# Reshaping a minibinder's interface with a MafI family immunity protein

The surface that this binder covers belongs to a MafI family immunity protein from Cyanobacteriota. It is mostly helical and rich in aspartate and glutamate, with hydrophobic side chains set among the negative charges. The binder, a 63-residue miniprotein, lays two helices across it.

Target sequence, possibly one domain of the protein: MSGAKQMFDYKVIESKLHQVINIVKPQLSETQIEFIVSDIHAGEWNLALETLCDILIEEEISIDLKSYELLQEVGNILNMERQTWEMLKVQVTPLYR

Starting binder: SVERLIILIERIIRKAQRIARQVVERIRRGDADLDKIEFKVEQILDALDRVERLIEKLEEALQ

Folding the sequences together gives this model.
């Protein structure tokens, strides 16, 4: 029973992480992408989220609000410390709409 | 800022230590997936390179 709910969380986590990766991919090296994707594939979602956030902070890569919200959603699902993704808040650029 | 750099450096070091412990535990269990172990070691080395660059930034910020 709990396995079915965990499987839904797994697919949701993977989908959200890949969405962010696809958005920021032009600004990441192939090696950086490979590390994150390998972590996702191995079920190391905490490590994948931390690595993605750290690289975005280190490289000072601006992200849109959608990407920030996706990272936040993953962090909340994984019950990770908020500081993991919230350090990126200063790097969020507003959308023109 | 200096505080932001310190937090990031500490975070990356803790992450590298966690990966290293995973490698040790795989070896202790007799996990024969050497490609996986090698990949994790590469992640550690990359993390240490990134820490080195962040320390350089920290030094510049303190001047």
């Amino acid at each position: 029973m709990s396995g079915a709910k965990q499987m839904f969380d797994y697919k949701v986590i993977e989908s959200k992480l890949h969405q962010v990766i696809n958005i920021v991919k032009p600004q990441l090296s192939e090696t950086q992408i490979e590390f994150i994707v390998s972590d996702i594939h191995a079920g190391e979602w905490n490590l994948a989220l931390e690595t993605l956030c750290d690289i975005l902070i280190e490289e000072e890569i601006s992200i849109d609000l959608k990407s920030y919200e996706l990272l936040q959603e993953v962090g909340n699902i994984l019950n990770m410390e908020r500081q993991t993704w919230e350090m990126l808040k200063v790097q969020v650029t507003p959308l023109y709409r | 800022s200096v505080e932001r750099l310190i937090i990031l450096i500490e975070r990356i070091i803790r992450k590298a230590q966690r990966i290293a412990r995973q490698v040790v535990e795989r070896i202790r269990r007799g996990d024969a997936d050497l490609d996986k172990i090698e990949f994790k070691v590469e992640q550690i080395l990359d993390a240490l390179d990134r820490v080195e660059r962040l320390i350089e930034k920290l030094e510049e910020a303190l001047q």

All structures and outcomes here come from computation, and no affinity has been measured.

Target residues are always marked as such, and all others belong to the binder. The binder's first helix crosses target L47, E50, T51 and D54 and reaches target Q83, T84 and M87. Its second helix runs from the patch around target F35 to target E58. Each trial mutates the best design so far, called the reference, and is compared with it.

## Trial 1: R4I+K15L+R50N

With R4I+K15L+R50N, the design ranks far worse than the starting binder. In the reference, R4 hydrogen-bonds to target Q91 and the backbone of target M87. K15 hydrogen-bonds to target T51 and forms a salt bridge with target D54, while R50 pairs with target E58.

The variant cannot be placed reliably on the target. Removing three positive charges that face an acidic surface is a plausible cause, though no single mutation can be blamed. The starting binder remains the reference.

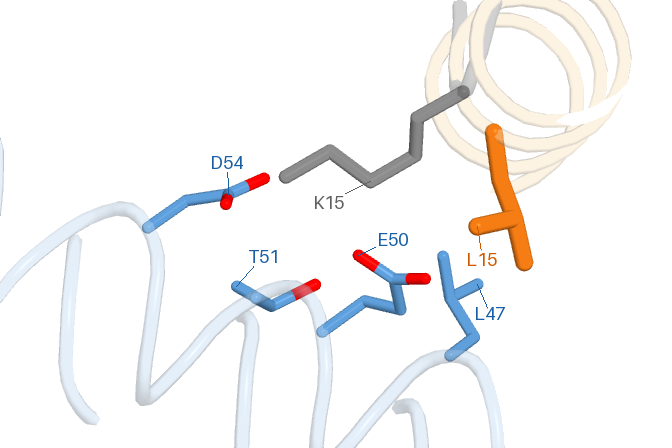
K15L is shown with the old side chain in gray, the new one in orange, and target L47, E50, T51 and D54 in blue. Throughout, dashed lines are the polar contacts of just the one model drawn; the text counts only contacts that most of the models share.

## Trial 2: K15R+Q22E+Q43H

K15R+Q22E+Q43H is expected to enhance affinity. On the first helix, R15 keeps lysine's salt bridge to target D54 and its contact with target L47, and trades the hydrogen bond to target T51 for packing against target E50. E22 loses glutamine's hydrogen bond to target E44. On the second helix, H43 preserves the contacts with target F35 and D39 and adds target L47. Nearby, F39 shifts from target E34 and F35 toward target D39, A42 and E44.

Arginine and histidine both offer flat groups that can pack as well as hydrogen-bond, which may outweigh the lost bonds. All three mutations enter the reference, their separate effects unresolved.

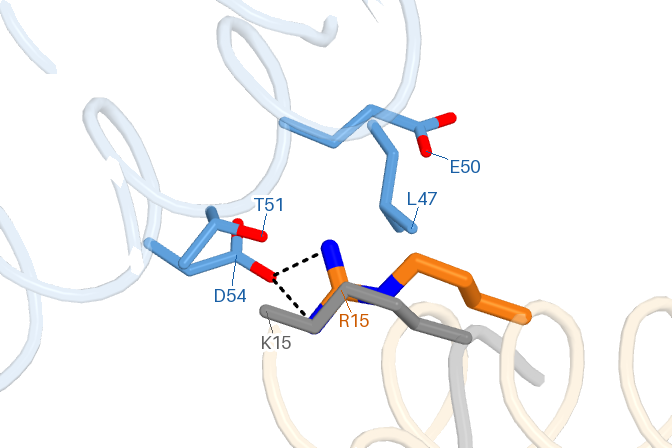
K15R is shown beside target L47, E50, T51 and D54.

## Trial 3: F39D

F39D is expected to reduce affinity. The phenylalanine, on the second helix, rests against target S38, D39, A42 and E44, whereas the aspartate finds no lasting partner. It offers less packing surface and is probably repelled by target D39 and E44. The reference keeps F39.

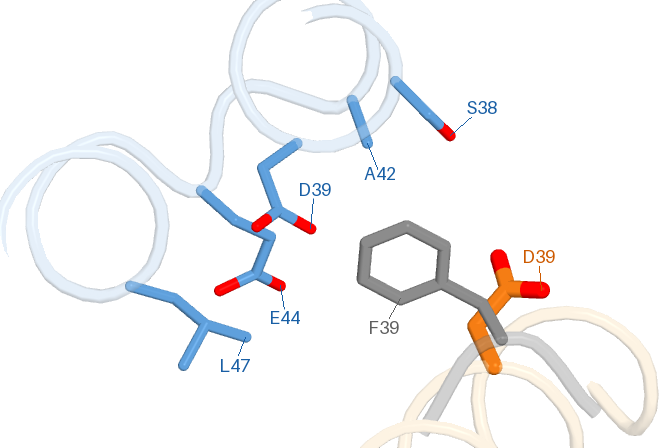
Binder mutation F39D appears with target S38, D39, A42, E44 and L47.

## Trial 4: R21D

R21D leaves the ranking essentially unchanged. Neither side chain at this first-helix position makes steady contact with the target, which likely explains why even a charge reversal is tolerated. The mutation is not carried forward.

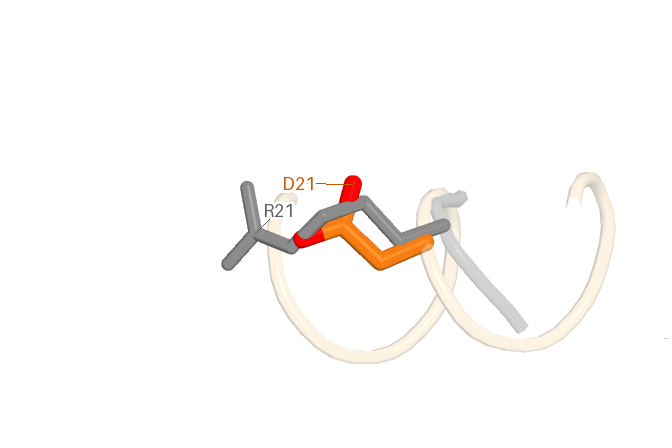
R21D is shown with no target residue close enough to be drawn.

## Trial 5: R11T+F39H+H43I

Under R11T+F39H+H43I, the modelled interface deteriorates sharply. In the reference, R11 on the first helix links two parts of the target, forming a salt bridge with target D54 and hydrogen bonds to the backbone of target Q83 and T84. F39 covers the patch around target A42, and H43 hydrogen-bonds to target D39.

No dependable binding arrangement emerges for the variant. Threonine is probably too short to replace R11, and isoleucine's side chain cannot hydrogen-bond, but the mutations' shares are unknown. The reference stands.

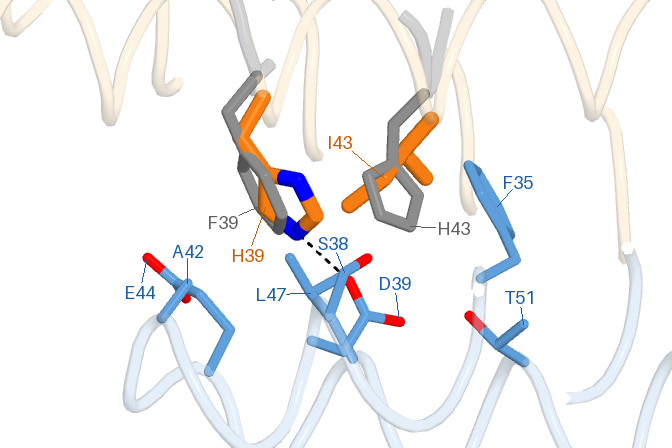
F39H+H43I is shown with target F35, S38, D39, A42, E44, L47 and T51.

## Trial 6: I7M+R18K+K57H

The I7M+R18K+K57H variant is expected to be a much weaker binder. I7 sits against target M87, which M7 only grazes. K18 fails to keep arginine's salt bridge to target E50, and H57 loses lysine's hydrogen bond to the backbone of target E58. L8 also slips off target D54.

Conservative swaps can still cost contacts: lysine has arginine's charge, but less reach and fewer ways to hydrogen-bond. The losses on both helices may add up, and the set is dropped.

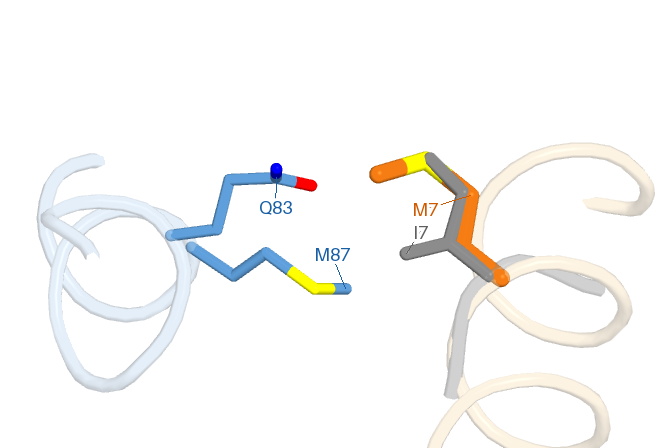
I7M is shown near target Q83 and M87.

## Trial 7: L8Y

L8Y ranks far worse. The leucine, on the first helix, nestles against target D54, I57 and E58, while the variant's position on the target is too uncertain to assign contacts. The effect belongs to this one mutation, and a reasonable inference is that the space is too tight for a large, rigid ring. L8 stays.

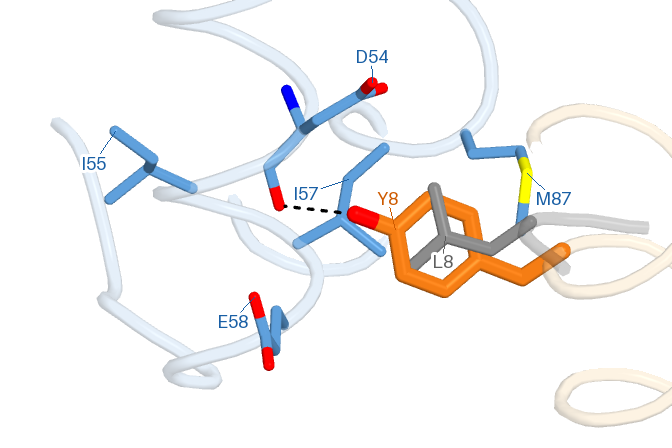
L8Y appears with target D54, I55, I57, E58 and M87.

## Trial 8: F39I

F39I is expected to leave affinity about the same. Phenylalanine lies against target S38, D39, A42 and E44, while isoleucine only brushes target S38, D39, A42 and L47. Elsewhere, R4 moves from target M87 and Q91 to target I57 and E60, and R15 gains a salt bridge with target E50.

Set beside F39D, this suggests that position 39 can do without a ring if it stays hydrophobic. With no clear gain, the reference is kept.

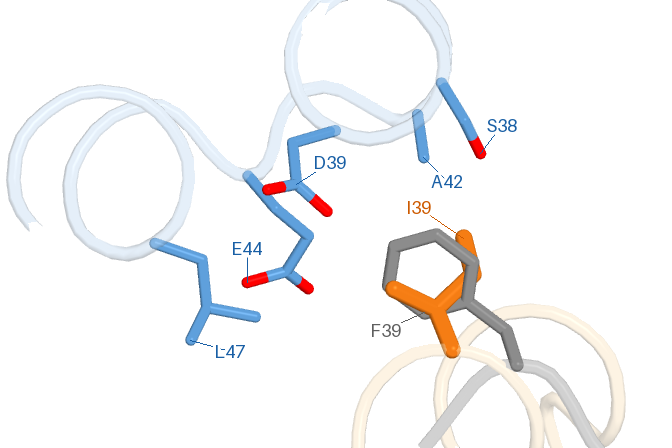
F39I is shown beside target S38, D39, A42, E44 and L47.

## Trial 9: R11M+D46V+K57N

R11M+D46V+K57N is expected to hurt considerably. M11 lies against target Q83 and T84, but lacks arginine's hydrogen bonds to their backbone and its salt bridge with target D54. V46 touches target F35 as aspartate does, and N57 loses the backbone hydrogen bond to target E58.

New hydrogen bonds from K36 and R50, to the backbone of target A42 and D54 respectively, evidently do not compensate. Length alone may be insufficient at position 11, although the other mutations could contribute. None is kept.

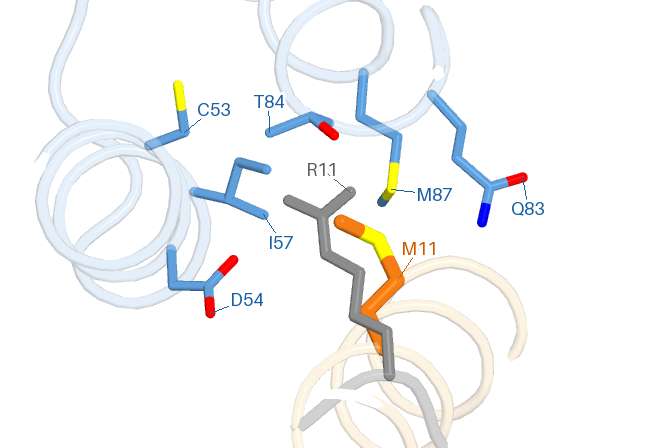
R11M is shown among target C53, D54, I57, Q83, T84 and M87.

## Trial 10: I44V+R50S+K57R

With I44V+R50S+K57R, all on the second helix, the modelled interface improves. Position 44 has no steady target contact before or after. S50 replaces arginine's packing and salt bridge at target E58 with a hydrogen bond. R57 keeps the bond to the backbone of target E58 and adds a salt bridge with target E60.

Elsewhere, R11 gains contact with target M87 and R15 with target T51, while F39 leaves target D39, A42 and E44 for target E34. The new salt bridge and added first-helix packing may explain the gain, but the credit belongs to the set, which enters the reference.

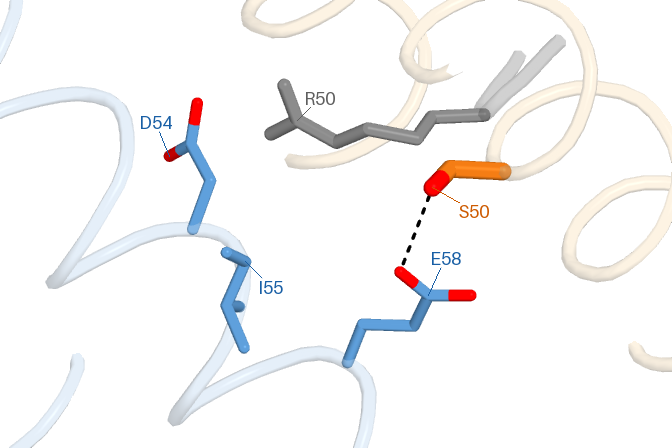
R50S appears with target D54, I55 and E58.

## Trial 11: R11T+R18H+R53V

R11T+R18H+R53V is expected to reduce affinity greatly. In the reference, these arginines form salt bridges with target D54, E50 and E58, respectively. Their replacements are shorter and largely uncharged, and the prediction settles on no trustworthy complex. As in trial 1, lost charge pairing is a likely cause. The reference is unchanged.

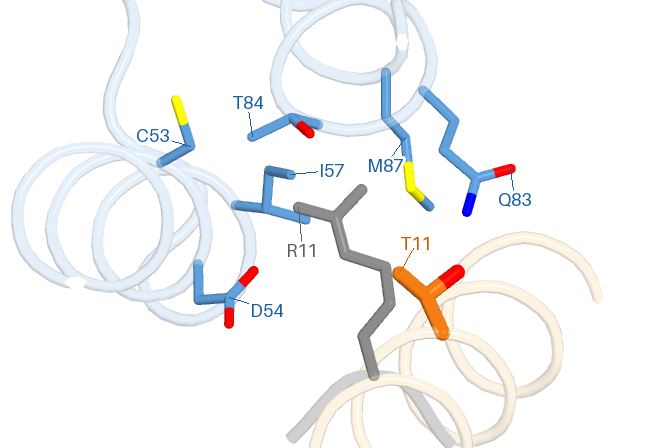
R11T is shown with target C53, D54, I57, Q83, T84 and M87.

## Trial 12: F39L

F39L ranks better. Phenylalanine now contacts target E34, F35 and S38, and leucine keeps only the first two, so the contacts alone do not explain the gain. Leucine may fit against target F35 more comfortably, and it generally suits a helix better than phenylalanine or isoleucine. Isoleucine, however, was tried in an earlier reference, so that comparison is indirect. F39L is carried forward.

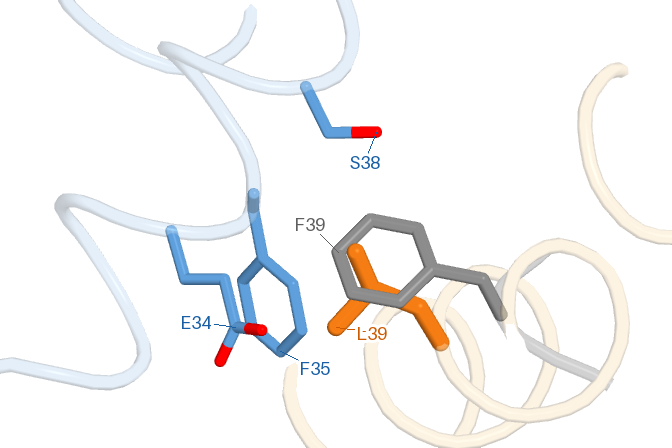
F39L is shown beside target E34, F35 and S38.

## Trial 13: E42D

E42D ranks level with the reference. Both side chains reach from the second helix to target F35, so shortening this one by a carbon preserves its contact and its charge. The reference retains E42.

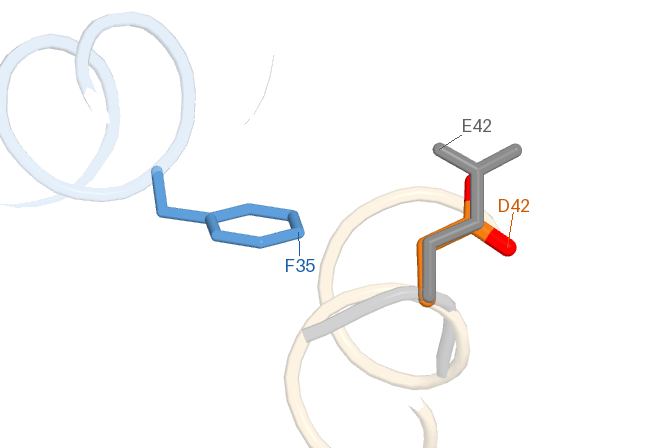
E42D is shown next to target F35.

## Trial 14: R15Y+K36F+E38R

R15Y+K36F+E38R is expected to give a far weaker binder. In the reference, R15 lies across target L47, E50, T51 and D54 and forms a salt bridge with the last. K36 only skims target S38 and A42, and E38 has no steady partner.

The variant's placement is too doubtful to read new contacts. R15Y has the most contacts to lose and is the natural suspect, though it is not tested alone. All three mutations are discarded.

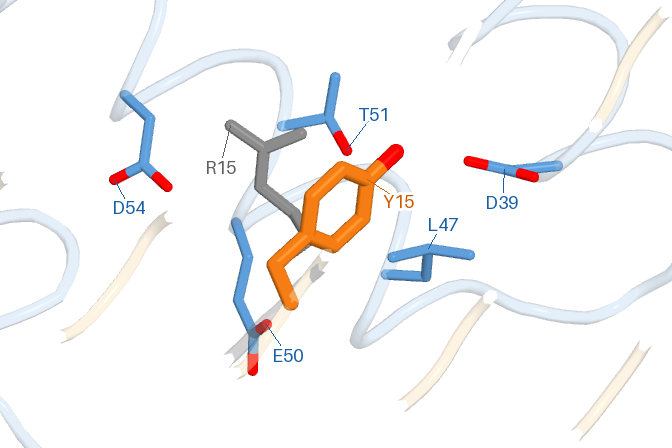
R15Y is shown with target D39, L47, E50, T51 and D54, with the variant laid onto the earlier design's pose.

## Trial 15: R4V+R11L+R53N

The modelled interface deteriorates markedly with R4V+R11L+R53N. V4 loses the hydrogen bonds to target M87 and Q91 and hardly reaches the former. L11 touches target Q83 but makes none of arginine's polar contacts, and N53 gives up the salt bridge to target E58.

H43 gains a hydrogen bond to target T51, apparently too little to replace what three long, charged side chains supply. The reference stays as it is.

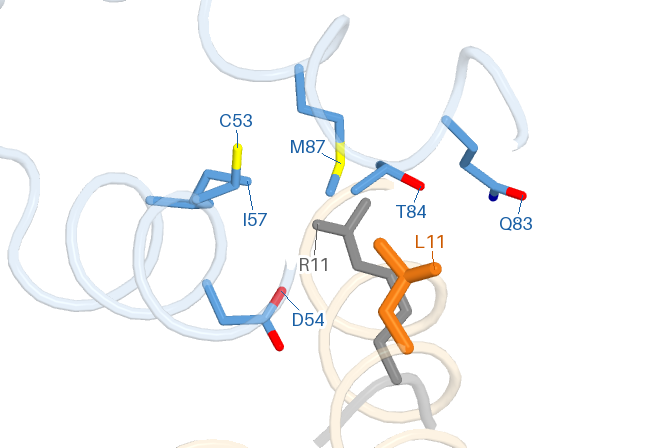
R11L appears among target C53, D54, I57, Q83, T84 and M87.

## Trial 16: D46R

D46R is expected to hurt. Like the aspartate, the arginine leans from the second helix onto target F35, and it gains no salt bridge. K36 picks up contacts with target A42 and E44, but I12 loses its packing against target D54, as does R15 against target T51 and D54.

The larger side chain may shift the binder at the first helix's expense. Extra positive charge is therefore not automatically useful on an acidic target, and D46 stays.

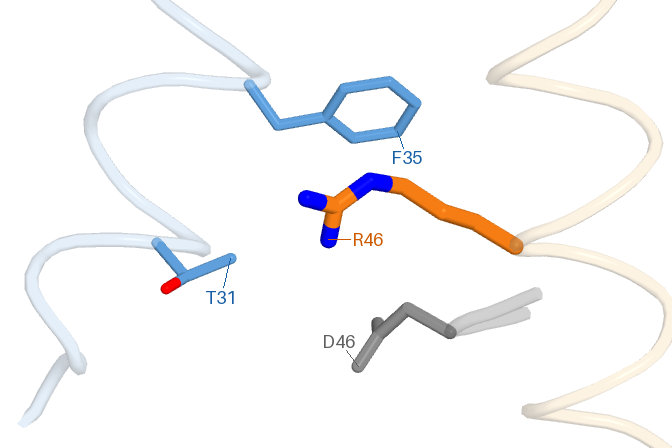
D46R is shown near target T31 and F35.

## Trial 17: R11T+L39Y+S50R

R11T+L39Y+S50R ranks much worse. T11 holds none of arginine's contacts with target D54, Q83, T84 and M87. Where L39 meets target E34 and F35, Y39 lies against target D39, A42 and E44 and hydrogen-bonds to the first. R50 replaces serine's hydrogen bond with salt bridges to target D54 and E58.

K36 and H43 also gain contacts, but L8 and I12 leave target D54, and R15 leaves target T51. Gains along the second helix seem unable to offset losses along the first, and the set is not kept.

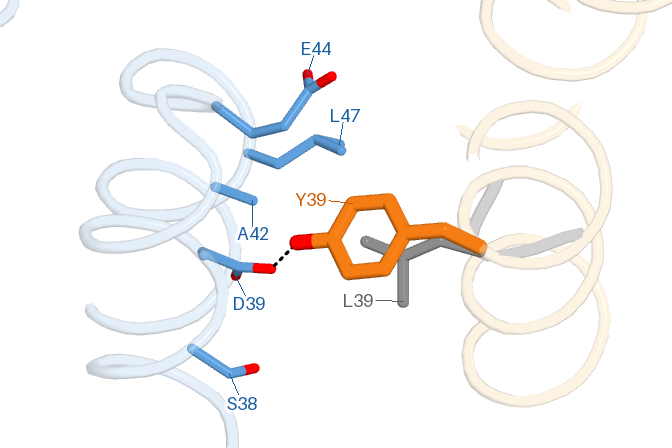
L39Y is shown with target S38, D39, A42, E44 and L47, with the old binder laid onto the new pose.

## The resulting design

The best design comes from trial 12 and carries K15R+Q22E+F39L+Q43H+I44V+R50S+K57R. It ranks far better than the starting binder, and its interface is predicted with confidence.

Final binder: SVERLIILIERIIRRAQRIAREVVERIRRGDADLDKIELKVEHVLDALDSVERLIERLEEALQ

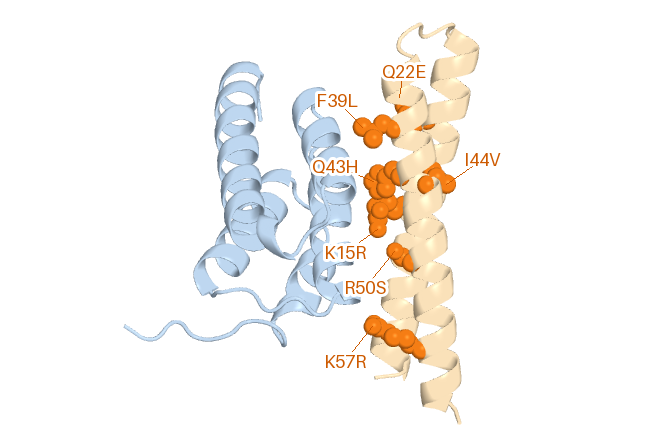
The whole final complex shows the target in pale blue, the binder in pale orange, and side chains that differ from the start as orange spheres.

## What this target wants from a binder

The predictions favor a first helix whose arginines meet specific partners: R11 and R15 at target D54, R18 at target E50, and R4 at target M87 and Q91. R11 also holds the backbone of target Q83 and T84. Every variant replacing it ranks far worse, although each carries other mutations too. Among these charges, aliphatic I7, L8, I12 and I19 provide packing.

On the second helix, the predictions favor a hydrophobic residue at position 39, with leucine beside target F35 the best of those tried. H43 shares that patch, while S50, R53 and R57 offer polar or positive groups to target E58 and E60. Support for these four comes from combined mutations, and such sets can carry passengers: E22 sits near the like charge of target E44, which pairs with R26 and K40.

The predictions argue against tyrosine at position 8, aspartate at 39 and arginine at 46, and more broadly against trading the first helix's interface arginines for shorter or uncharged side chains.